# Editing a minibinder against a DUF3892 protein

The target is a DUF3892 domain-containing protein from Limimaricola.

Target sequence: MQKTIQIKCIRRANHWKPRGSISHVGGGSLANRWKLELDEVIQKIESRDCMFFVNVGSDPVAVKVAVDREGTKYIKTVADGDFPTHLLNLPECP

Starting binder sequence: SEQEEEDRVQLRIMKNALKYVPKGKKREGRRLIRLFKATKSPSIKFAIHVKMVMNADPDKQQQ

Here is the predicted structure of the unmutated complex.
């Protein structure tokens, strides 16, 4: 079954990349936490296996794949401009 | 039920995404919301939901 999944946290590793600094995303409950690498998230979105979202306040906002000027894929929300602000505002994954 | 909650979240995502659909595609966006509400199939609902999200911010979908 295809899934709609909330991202609740991020990890950063590539701090030299202004749009691509996120290395992992995560979510789930305290009992059932999950974490995925950025490439895994992109693959699941592009294959239509999953749709991801973040809550901005009480509003669920979809995550999509974007491409920077160098041709590198990253993720952002549909509410973001060229910088993934709503994702970068998430807390770090434990 | 879990399916009803999934449908509710997908619909809210679609409604929020409509805000970012270009003016030339707002009519299609509203049609997708109507189709989502009218279908019973979870897999078809998911496909409609994905289509709406892909229509949001289409100016940034080019290389």
């Amino acid at each position: 079954m295809q899934k709609t999944i909330q991202i609740k946290c991020i990890r950063r590793a590539n701090h030299w990349k202004p749009r691509g600094s996120i290395s992992h995303v995560g979510g789930g409950s305290l009992a059932n936490r999950w974490k995925l690498e950025l490439d895994e998230v992109i693959q699941k979105i592009e294959s239509r296996d999953c749709m991801f979202f973040v809550n901005v306040g009480s509003d669920p906002v979809a995550v999509k794949v974007a491409v920077d000027r160098e041709g590198t894929k990253y993720i952002k929300t549909v509410a973001d401009g060229d910088f993934p602000t709503h994702l970068l505002n998430l807390p770090e994954c434990p | 039920s879990e399916q009803e909650e999934e449908d509710r979240v997908q619909l809210r995502i679609m409604k929020n995404a409509l805000k970012y659909v270009p003016k030339g595609k707002k009519r299609e966006g509203r049609r997708l919301i109507r189709l989502f509400k009218a279908t019973k199939s979870p897999s078809i609902k998911f496909a409609i939901h994905v289509k709406m999200v892909m229509n949001a911010d289409p100016d940034k979908q080019q290389q």

Every structure and binding effect described here is predicted by computer, and none has been measured in a laboratory.

## Helix 3 and the surface around target Met51

Each mutant is compared with the reference, the best design so far, which at first is the starting binder. The first changes Ala47 to Ser in the binder's helix 3, where the alanine has no lasting contact with the target. Does this edit hurt predicted binding?

Result: Yes, it hurts, and the edit is dropped. Ser47 also stays out of contact, so the interface does not explain the loss. Serine is less suited to a helix than alanine, which may be the cost.

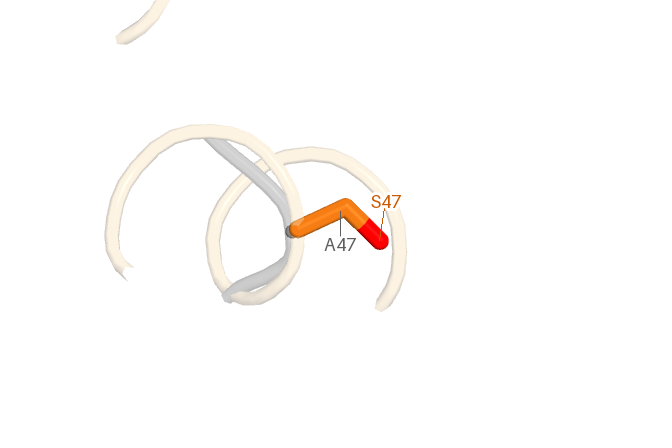
Ala47 to Ser, with the old side chain gray and the new one orange; target residues are blue in close-ups, but none is near enough to appear here. Here and below, any dashes link polar atoms that lie close in one sampled model; some don't hold up in repeat predictions, and the text doesn't count them.

Next door, binder Phe46 rests against target Gln2, Cys50 and Met51. Will Phe46 to Asn let the binder engage the target more strongly?

Result: No, it is predicted to engage less strongly, so Phe46 stays. Asn46 touches and hydrogen-bonds to target Gln2 but gives up Cys50 and Met51, and binder Val53 loses Met51 too. A hydrogen bond seems a poor trade for an aromatic ring covering these sulfur-containing side chains.

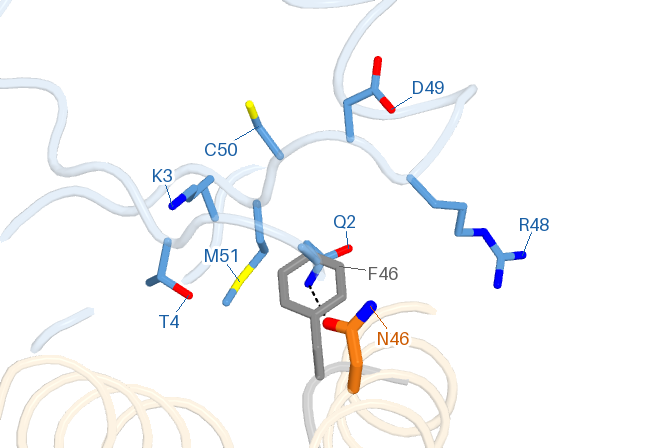
Phe46 to Asn, shown with target residues including Gln2, Arg48, Cys50 and Met51.

One turn along, binder Val50 lies against target Arg48 and Met51. Assume Val50 to Ala is introduced. Is binding predicted to drop?

Result: Yes, it is predicted to drop, and the reference keeps valine. Ala50 only grazes target Met51 and no longer reaches Arg48. Valine's branch probably fills space beside the methionine and the nonpolar stem of the arginine that a lone methyl group leaves empty.

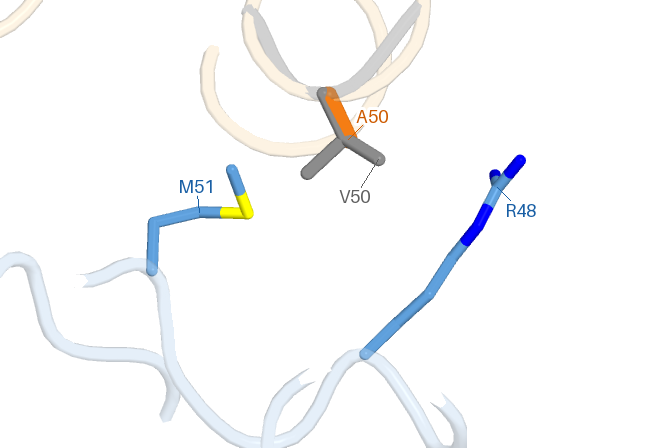
Val50 to Ala, beside target Arg48 and Met51.

## The nonpolar surface around target Ala62 and its margins

In helix 1, binder Ile13 sits on target Phe53, Pro60 and Ala62. What is the binding verdict on Ile13 to Asn?

Result: Strongly unfavorable, with much weaker predicted binding, and the edit is discarded. The mutant cannot be placed reliably on the target, so its contacts are unknown. A likely cause is that this greasy patch offers an amide little to replace its hydrogen bonds with water.

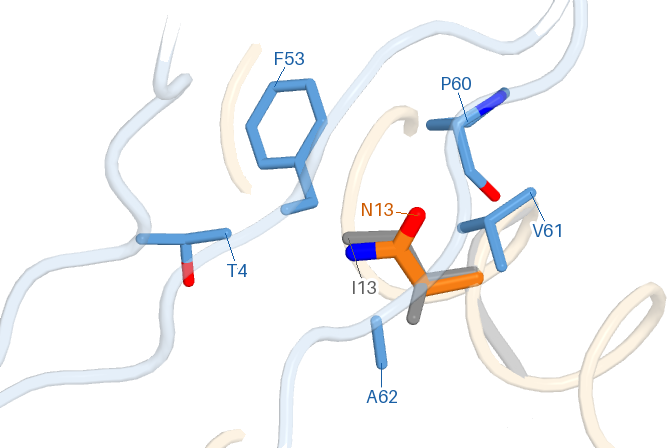
Ile13 to Asn, with the mutant laid onto the reference pose near target Phe53, Pro60 and Ala62.

Another edit at that position, Ile13 to Val, puts a shorter nonpolar side chain over the same patch. Does it hurt the binder's predicted binding?

Result: Yes, though less than asparagine does, and Ile13 stays. Val13 keeps target Pro60 and Ala62 and picks up Met51, but loses Phe53, while binder Val53 comes away from Met51. Together, the two mutants suggest that this position needs reach as well as nonpolar character.

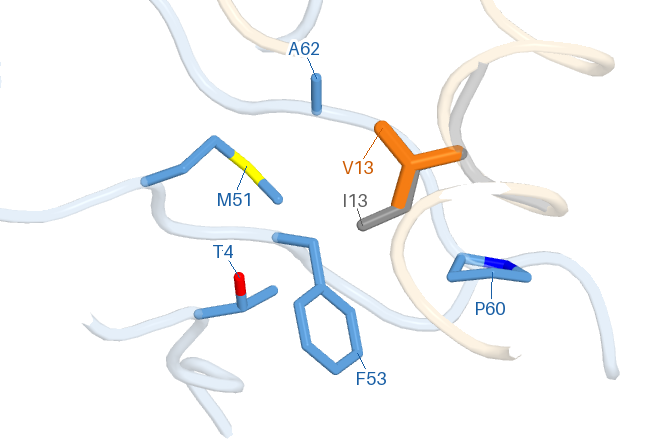
Ile13 to Val, with target Thr4, Met51, Phe53, Pro60 and Ala62.

Binder Val53 meets this surface from helix 3, touching target Met51 and Ala62. Will Val53 to Leu give the binder a stronger hold?

Result: No, the predicted hold is far weaker, and the edit is rejected. Leu53 touches target Ala62 but not Met51. Leucine is longer and branches farther from the backbone, so it may fit poorly in a space that suits compact valine.

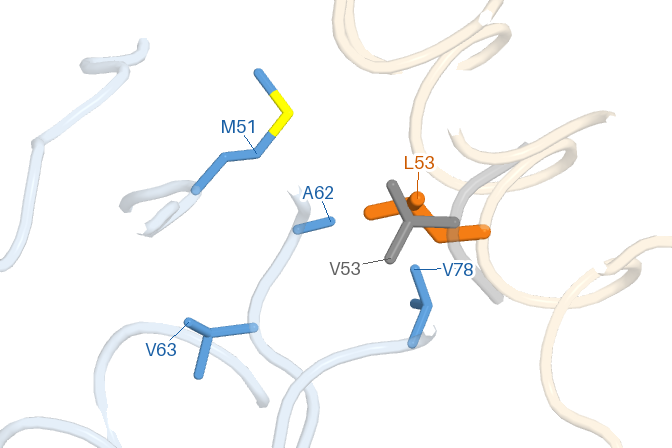
Val53 to Leu, among target Met51, Ala62, Val63 and Val78.

Assume Val53 to Ile is introduced together with Tyr20 to Leu. In the reference, the valine spans target Met51 and Ala62, while binder Tyr20, in helix 1, lies on target Val78 and Ala79. Is binding predicted to drop?

Result: Yes, a drop is predicted, and neither edit is kept. Leu20 retains the tyrosine's partners, but Ile53 holds only target Ala62. Binder Ala56 loses its backbone hydrogen bond to target Lys64 and its contact with Val78, although binder Asp59 gains a salt bridge to that lysine. Both larger residues tried at position 53 lose target Met51, which hints at crowding, but the effects of these paired edits cannot be separated.

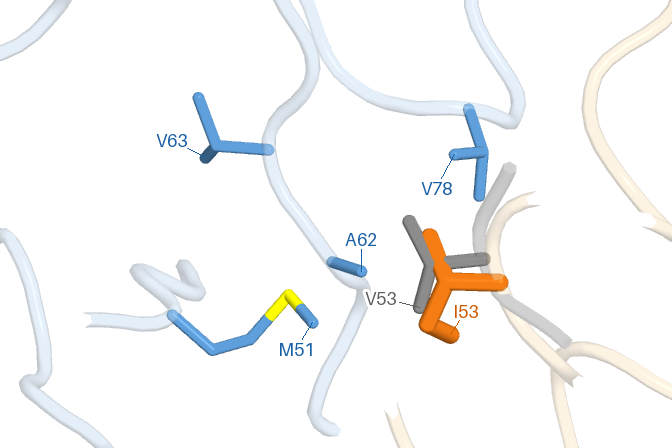
Val53 to Ile, with target Met51, Ala62, Val63 and Val78.

Binder Met54, also in helix 3, only brushes target Arg48 and Lys64. What is the verdict on Met54 to Tyr?

Result: Indifferent, with no real change in predicted binding, so the reference stands. Tyr54 settles against target Arg48, and binder Phe46 trades target Gln2 for Lys3. An aromatic ring can pair well with arginine, but here the closer contact appears to bring no net benefit.

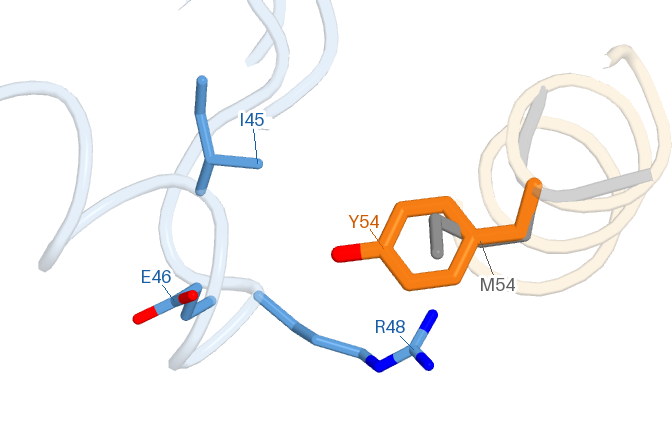
Met54 to Tyr, near target Ile45, Glu46 and Arg48.

## Along helix 1

The next mutant combines Val9 to Leu with Asn55 to Ile. Binder Val9 leans on target Phe53, whereas Asn55, in helix 3, has no consistent target partner. Does the pair hurt predicted binding?

Result: No, it helps, and this mutant becomes the reference. Leu9 reaches target Thr4 and Pro60 as well as Phe53, while Ile55 remains out of contact. Binder Lys19 gains a salt bridge to target Asp59, and the backbone of binder Val53 hydrogen-bonds to target Lys64, though binder Asn16 loses its hydrogen bond to the backbone of target Pro60. Fuller packing by leucine is a plausible reason, but isoleucine might also steady helix 3, and neither edit is tested alone.

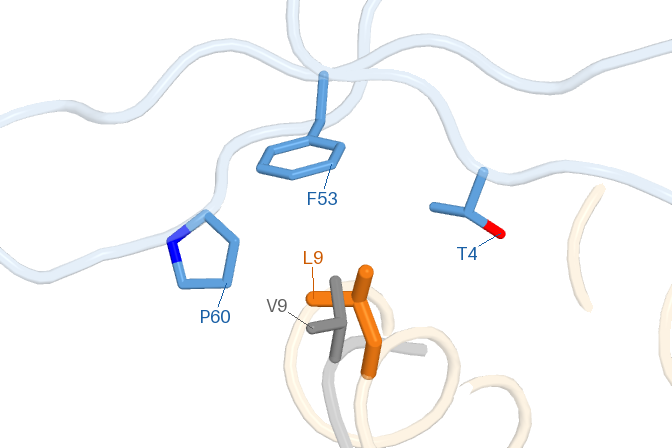
Val9 to Leu, facing target Thr4, Phe53 and Pro60.

Binder Ala17 makes only glancing contact with target Val78. Will Ala17 to Val let the binder engage the target more strongly?

Result: No, modelled binding weakens, and alanine stays. Val17 merely skims target Ala62 and Val78. Binder Asn16 regains its hydrogen bond, but binder Val53 loses its bond to target Lys64, and binder Asp57 its salt bridge to target Lys76. The branched side chain may nudge the binder out of position without adding useful packing.

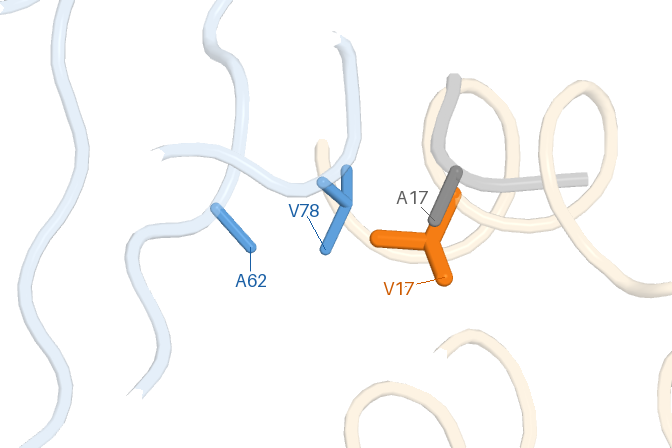
Ala17 to Val, next to target Ala62 and Val78.

Near the start of the helix, binder Glu2 has no stable target contact in the current reference. Suppose Glu2 to Tyr is introduced. Is binding expected to fall?

Result: No, it is predicted to stay level, and the edit is not carried forward. Tyr2 finds no lasting partner either, so the ring presumably has nothing to contribute.

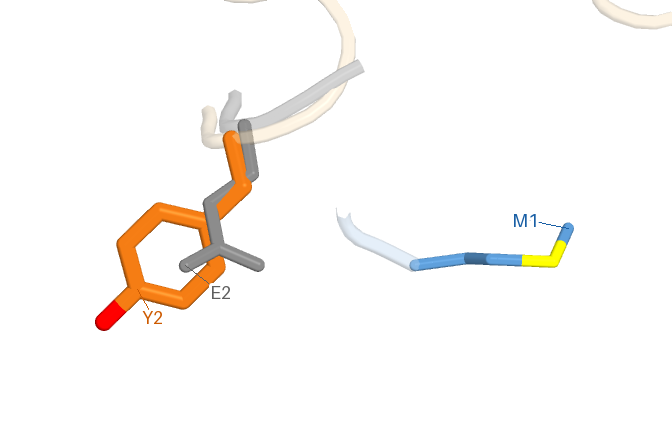
Glu2 to Tyr, shown with target Met1.

At the other end of the helix, binder Tyr20 still covers target Val78 and Ala79. What is the binding verdict on Tyr20 to Asp?

Result: Very unfavorable, as computed binding is far weaker, and tyrosine is retained. The binder adopts a different pose, in which Asp20 has no settled contact with the target. A short, charged side chain is probably a poor match for this nonpolar spot, which leucine can still cover in the earlier double mutant.

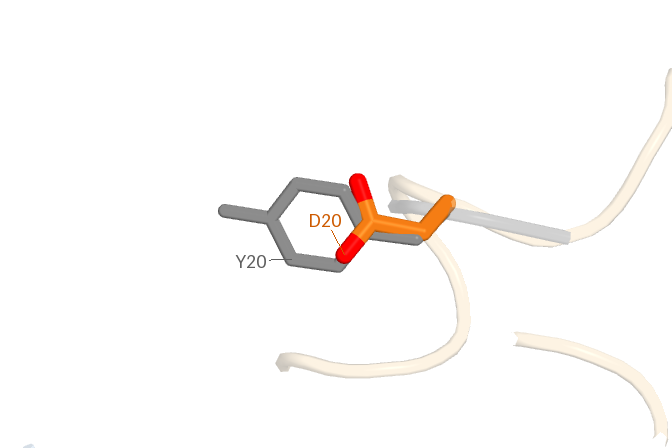
Tyr20 to Asp, with the reference binder laid onto the new pose and no target residue close enough to draw.

## Helix 2, the loop after helix 3 and paired sites in helix 1

Binder Phe36 lies in helix 2 and makes no sustained contact with the target. Does Phe36 to His hurt predicted binding?

Result: No, it helps, and His36 joins the reference. The histidine does not engage the target either. Meanwhile, binder Leu9 loses target Pro60, and binder Val53 loses its backbone hydrogen bond to target Lys64. These contacts do not explain the gain, which might come from an effect on the binder's own fold.

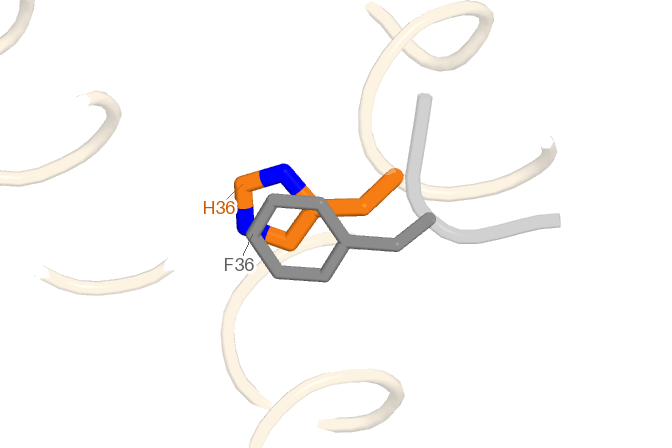
Phe36 to His, with no target residue near enough to be shown.

In the loop after helix 3, binder Pro58 has no regular partner on the target. Will Pro58 to Ala strengthen the binder's grip?

Result: Yes, the predicted grip is stronger, and this mutant is the new reference. Ala58 forms a backbone-to-backbone hydrogen bond with target Val78 and rests on Ala79. Farther away, binder Glu2 and Glu6 gain contact with target Met1, and binder His49 hydrogen-bonds to target Thr4. Proline restricts the backbone and lacks an amide hydrogen, so replacing it probably frees the loop to pair with the target's main chain.

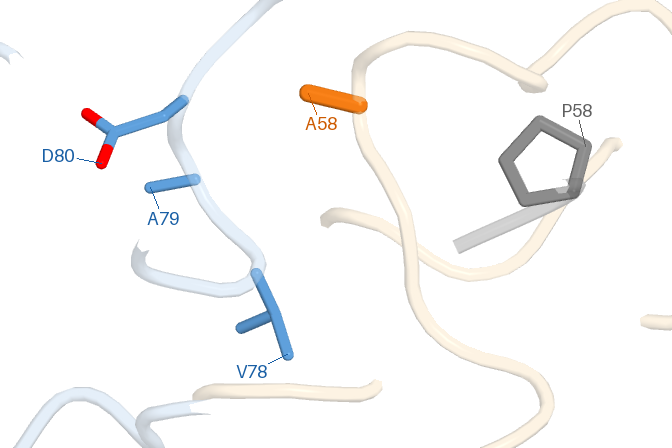
Pro58 to Ala, with the previous binder laid onto the new pose beside target Val78, Ala79 and Asp80.

Binder Leu9 now touches target Thr4 and Phe53. In the loop, binder Ala56 sits against target Val78 and hydrogen-bonds through its backbone to target Lys64. Assume Leu9 to Tyr and Ala56 to Glu are both introduced. Is binding predicted to drop?

Result: Yes, it is predicted to drop sharply, and both edits are discarded. No dependable bound arrangement emerges, so the new contacts cannot be read. Tyrosine may be too bulky beside target Phe53, or glutamate may force a charge against Val78, and either or both could be responsible.

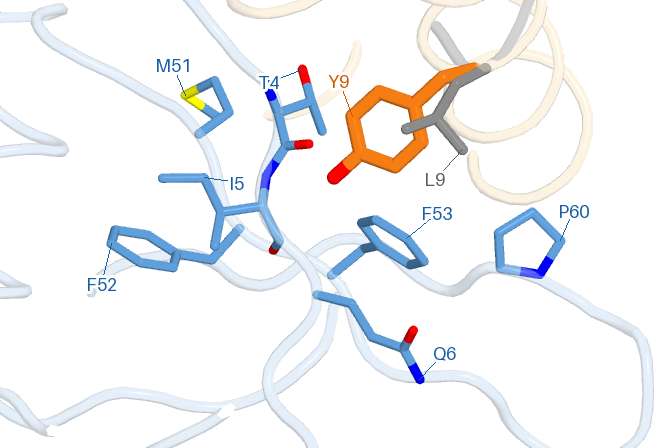
Leu9 to Tyr, with the mutant laid onto the reference pose near target residues including Thr4, Phe53 and Pro60.

In the present reference, binder Glu2 touches target Met1 and forms a salt bridge with Lys3, while binder Asp57 pairs with the charges of target Lys64 and Lys76. What is the verdict on Glu2 to Asp combined with Asp57 to Gln?

Result: Unfavorable, with weaker predicted binding, so the reference is unchanged. Asp2 falls out of contact, and Gln57 touches target Lys64 and makes a backbone hydrogen bond to it, but the salt bridges are gone. Binder Gln3 and Glu6 also lose target Met1, and binder His49 its hydrogen bond to target Thr4. Shortening one acid and neutralizing the other probably costs useful attraction to the lysines, though each edit's share is unknown.

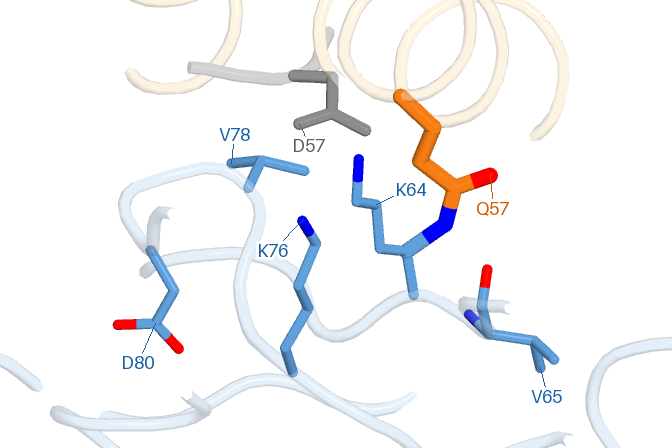
Asp57 to Gln, with target residues including Lys64, Lys76 and Val78.

## Around target Thr4

Binder His49 hydrogen-bonds to target Thr4 and lies against Met51, while binder Ile44, earlier in helix 3, has no persistent target contact. Does His49 to Phe, together with Ile44 to Glu, hurt binding?

Result: No, predicted binding is essentially unchanged, and the pair is not adopted. Phe49 rests on target Thr4 and Met51, and Glu44 remains without a partner. Binder Asn16 gains contact with target Asp59 and a hydrogen bond to the Pro60 backbone, while binder Gln3 loses target Met1. Ring packing may make up for the histidine's hydrogen bond, although the edits could also offset each other.

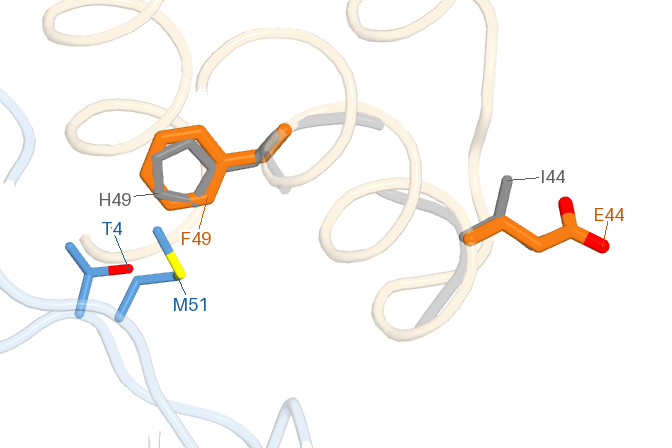
His49 to Phe and Ile44 to Glu, shown with target Thr4 and Met51.

Binder Gln10, in helix 1, hydrogen-bonds to target Thr4 in the starting design but only grazes it in the reference. Will Gln10 to Met let the binder engage the target more strongly?

Result: No, it is predicted to engage about as strongly, and glutamine stays. Met10 is just as loosely associated with target Thr4, and binder His49 loses its hydrogen bond to that threonine. Position 10 seems peripheral in this pose, and the His49 bond appears dispensable.

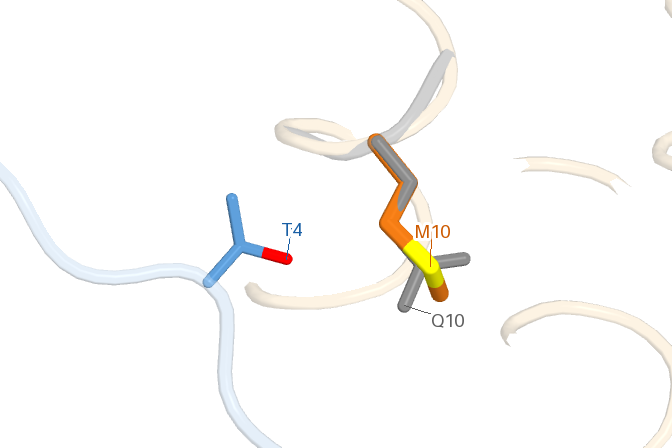
Gln10 to Met, beside target Thr4.

## The interface as a whole

The best design is the reference reached with Pro58 to Ala, which also carries Val9 to Leu, Asn55 to Ile and Phe36 to His. It is predicted to bind far better than the starting binder, and its interface is modelled with confidence.

Final binder sequence: SEQEEEDRLQLRIMKNALKYVPKGKKREGRRLIRLHKATKSPSIKFAIHVKMVMIADADKQQQ

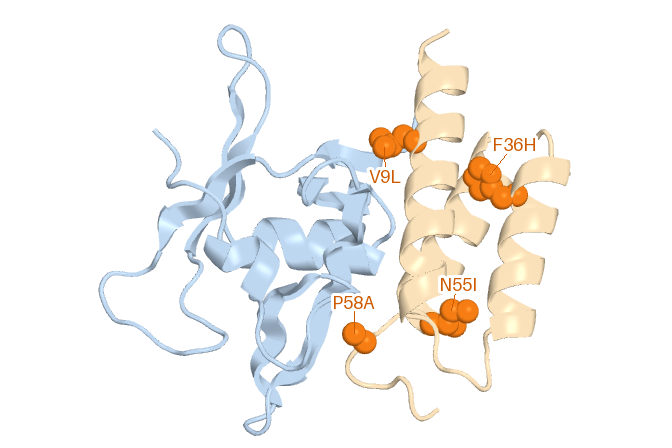
The final complex, with the target pale blue, the binder pale orange and the side chains that differ from the start as orange spheres.

The predictions favor a closely fitted nonpolar center over target Met51, Phe53, Pro60 and Ala62. On the binder, that means the reach of isoleucine at 13, an aromatic ring at 46, and valines at 50 and 53. Leucine at 9 is favored in combination with isoleucine at 55. To one side, binder Tyr20 covers target Val78 and Ala79.

Around this center, the predictions favor a loop whose backbone can hydrogen-bond to target Lys64 and Val78, with alanines at binder positions 56 and 58. They also favor keeping binder Glu2 and Asp57 opposite the target's lysines, although the evidence comes from a paired edit, and Glu2 is replaceable before it gains its contacts. Binder positions 10, 49 and 54 appear to tolerate the edits tried. Residues outside the interface matter too, with histidine preferred to phenylalanine at 36 and alanine to serine at 47.

The predictions disfavor short polar or charged side chains at binder positions 13, 20 and 46, smaller ones at 13 and 50, extra bulk at 53, proline at 58, and the combination of Tyr9 with Glu56.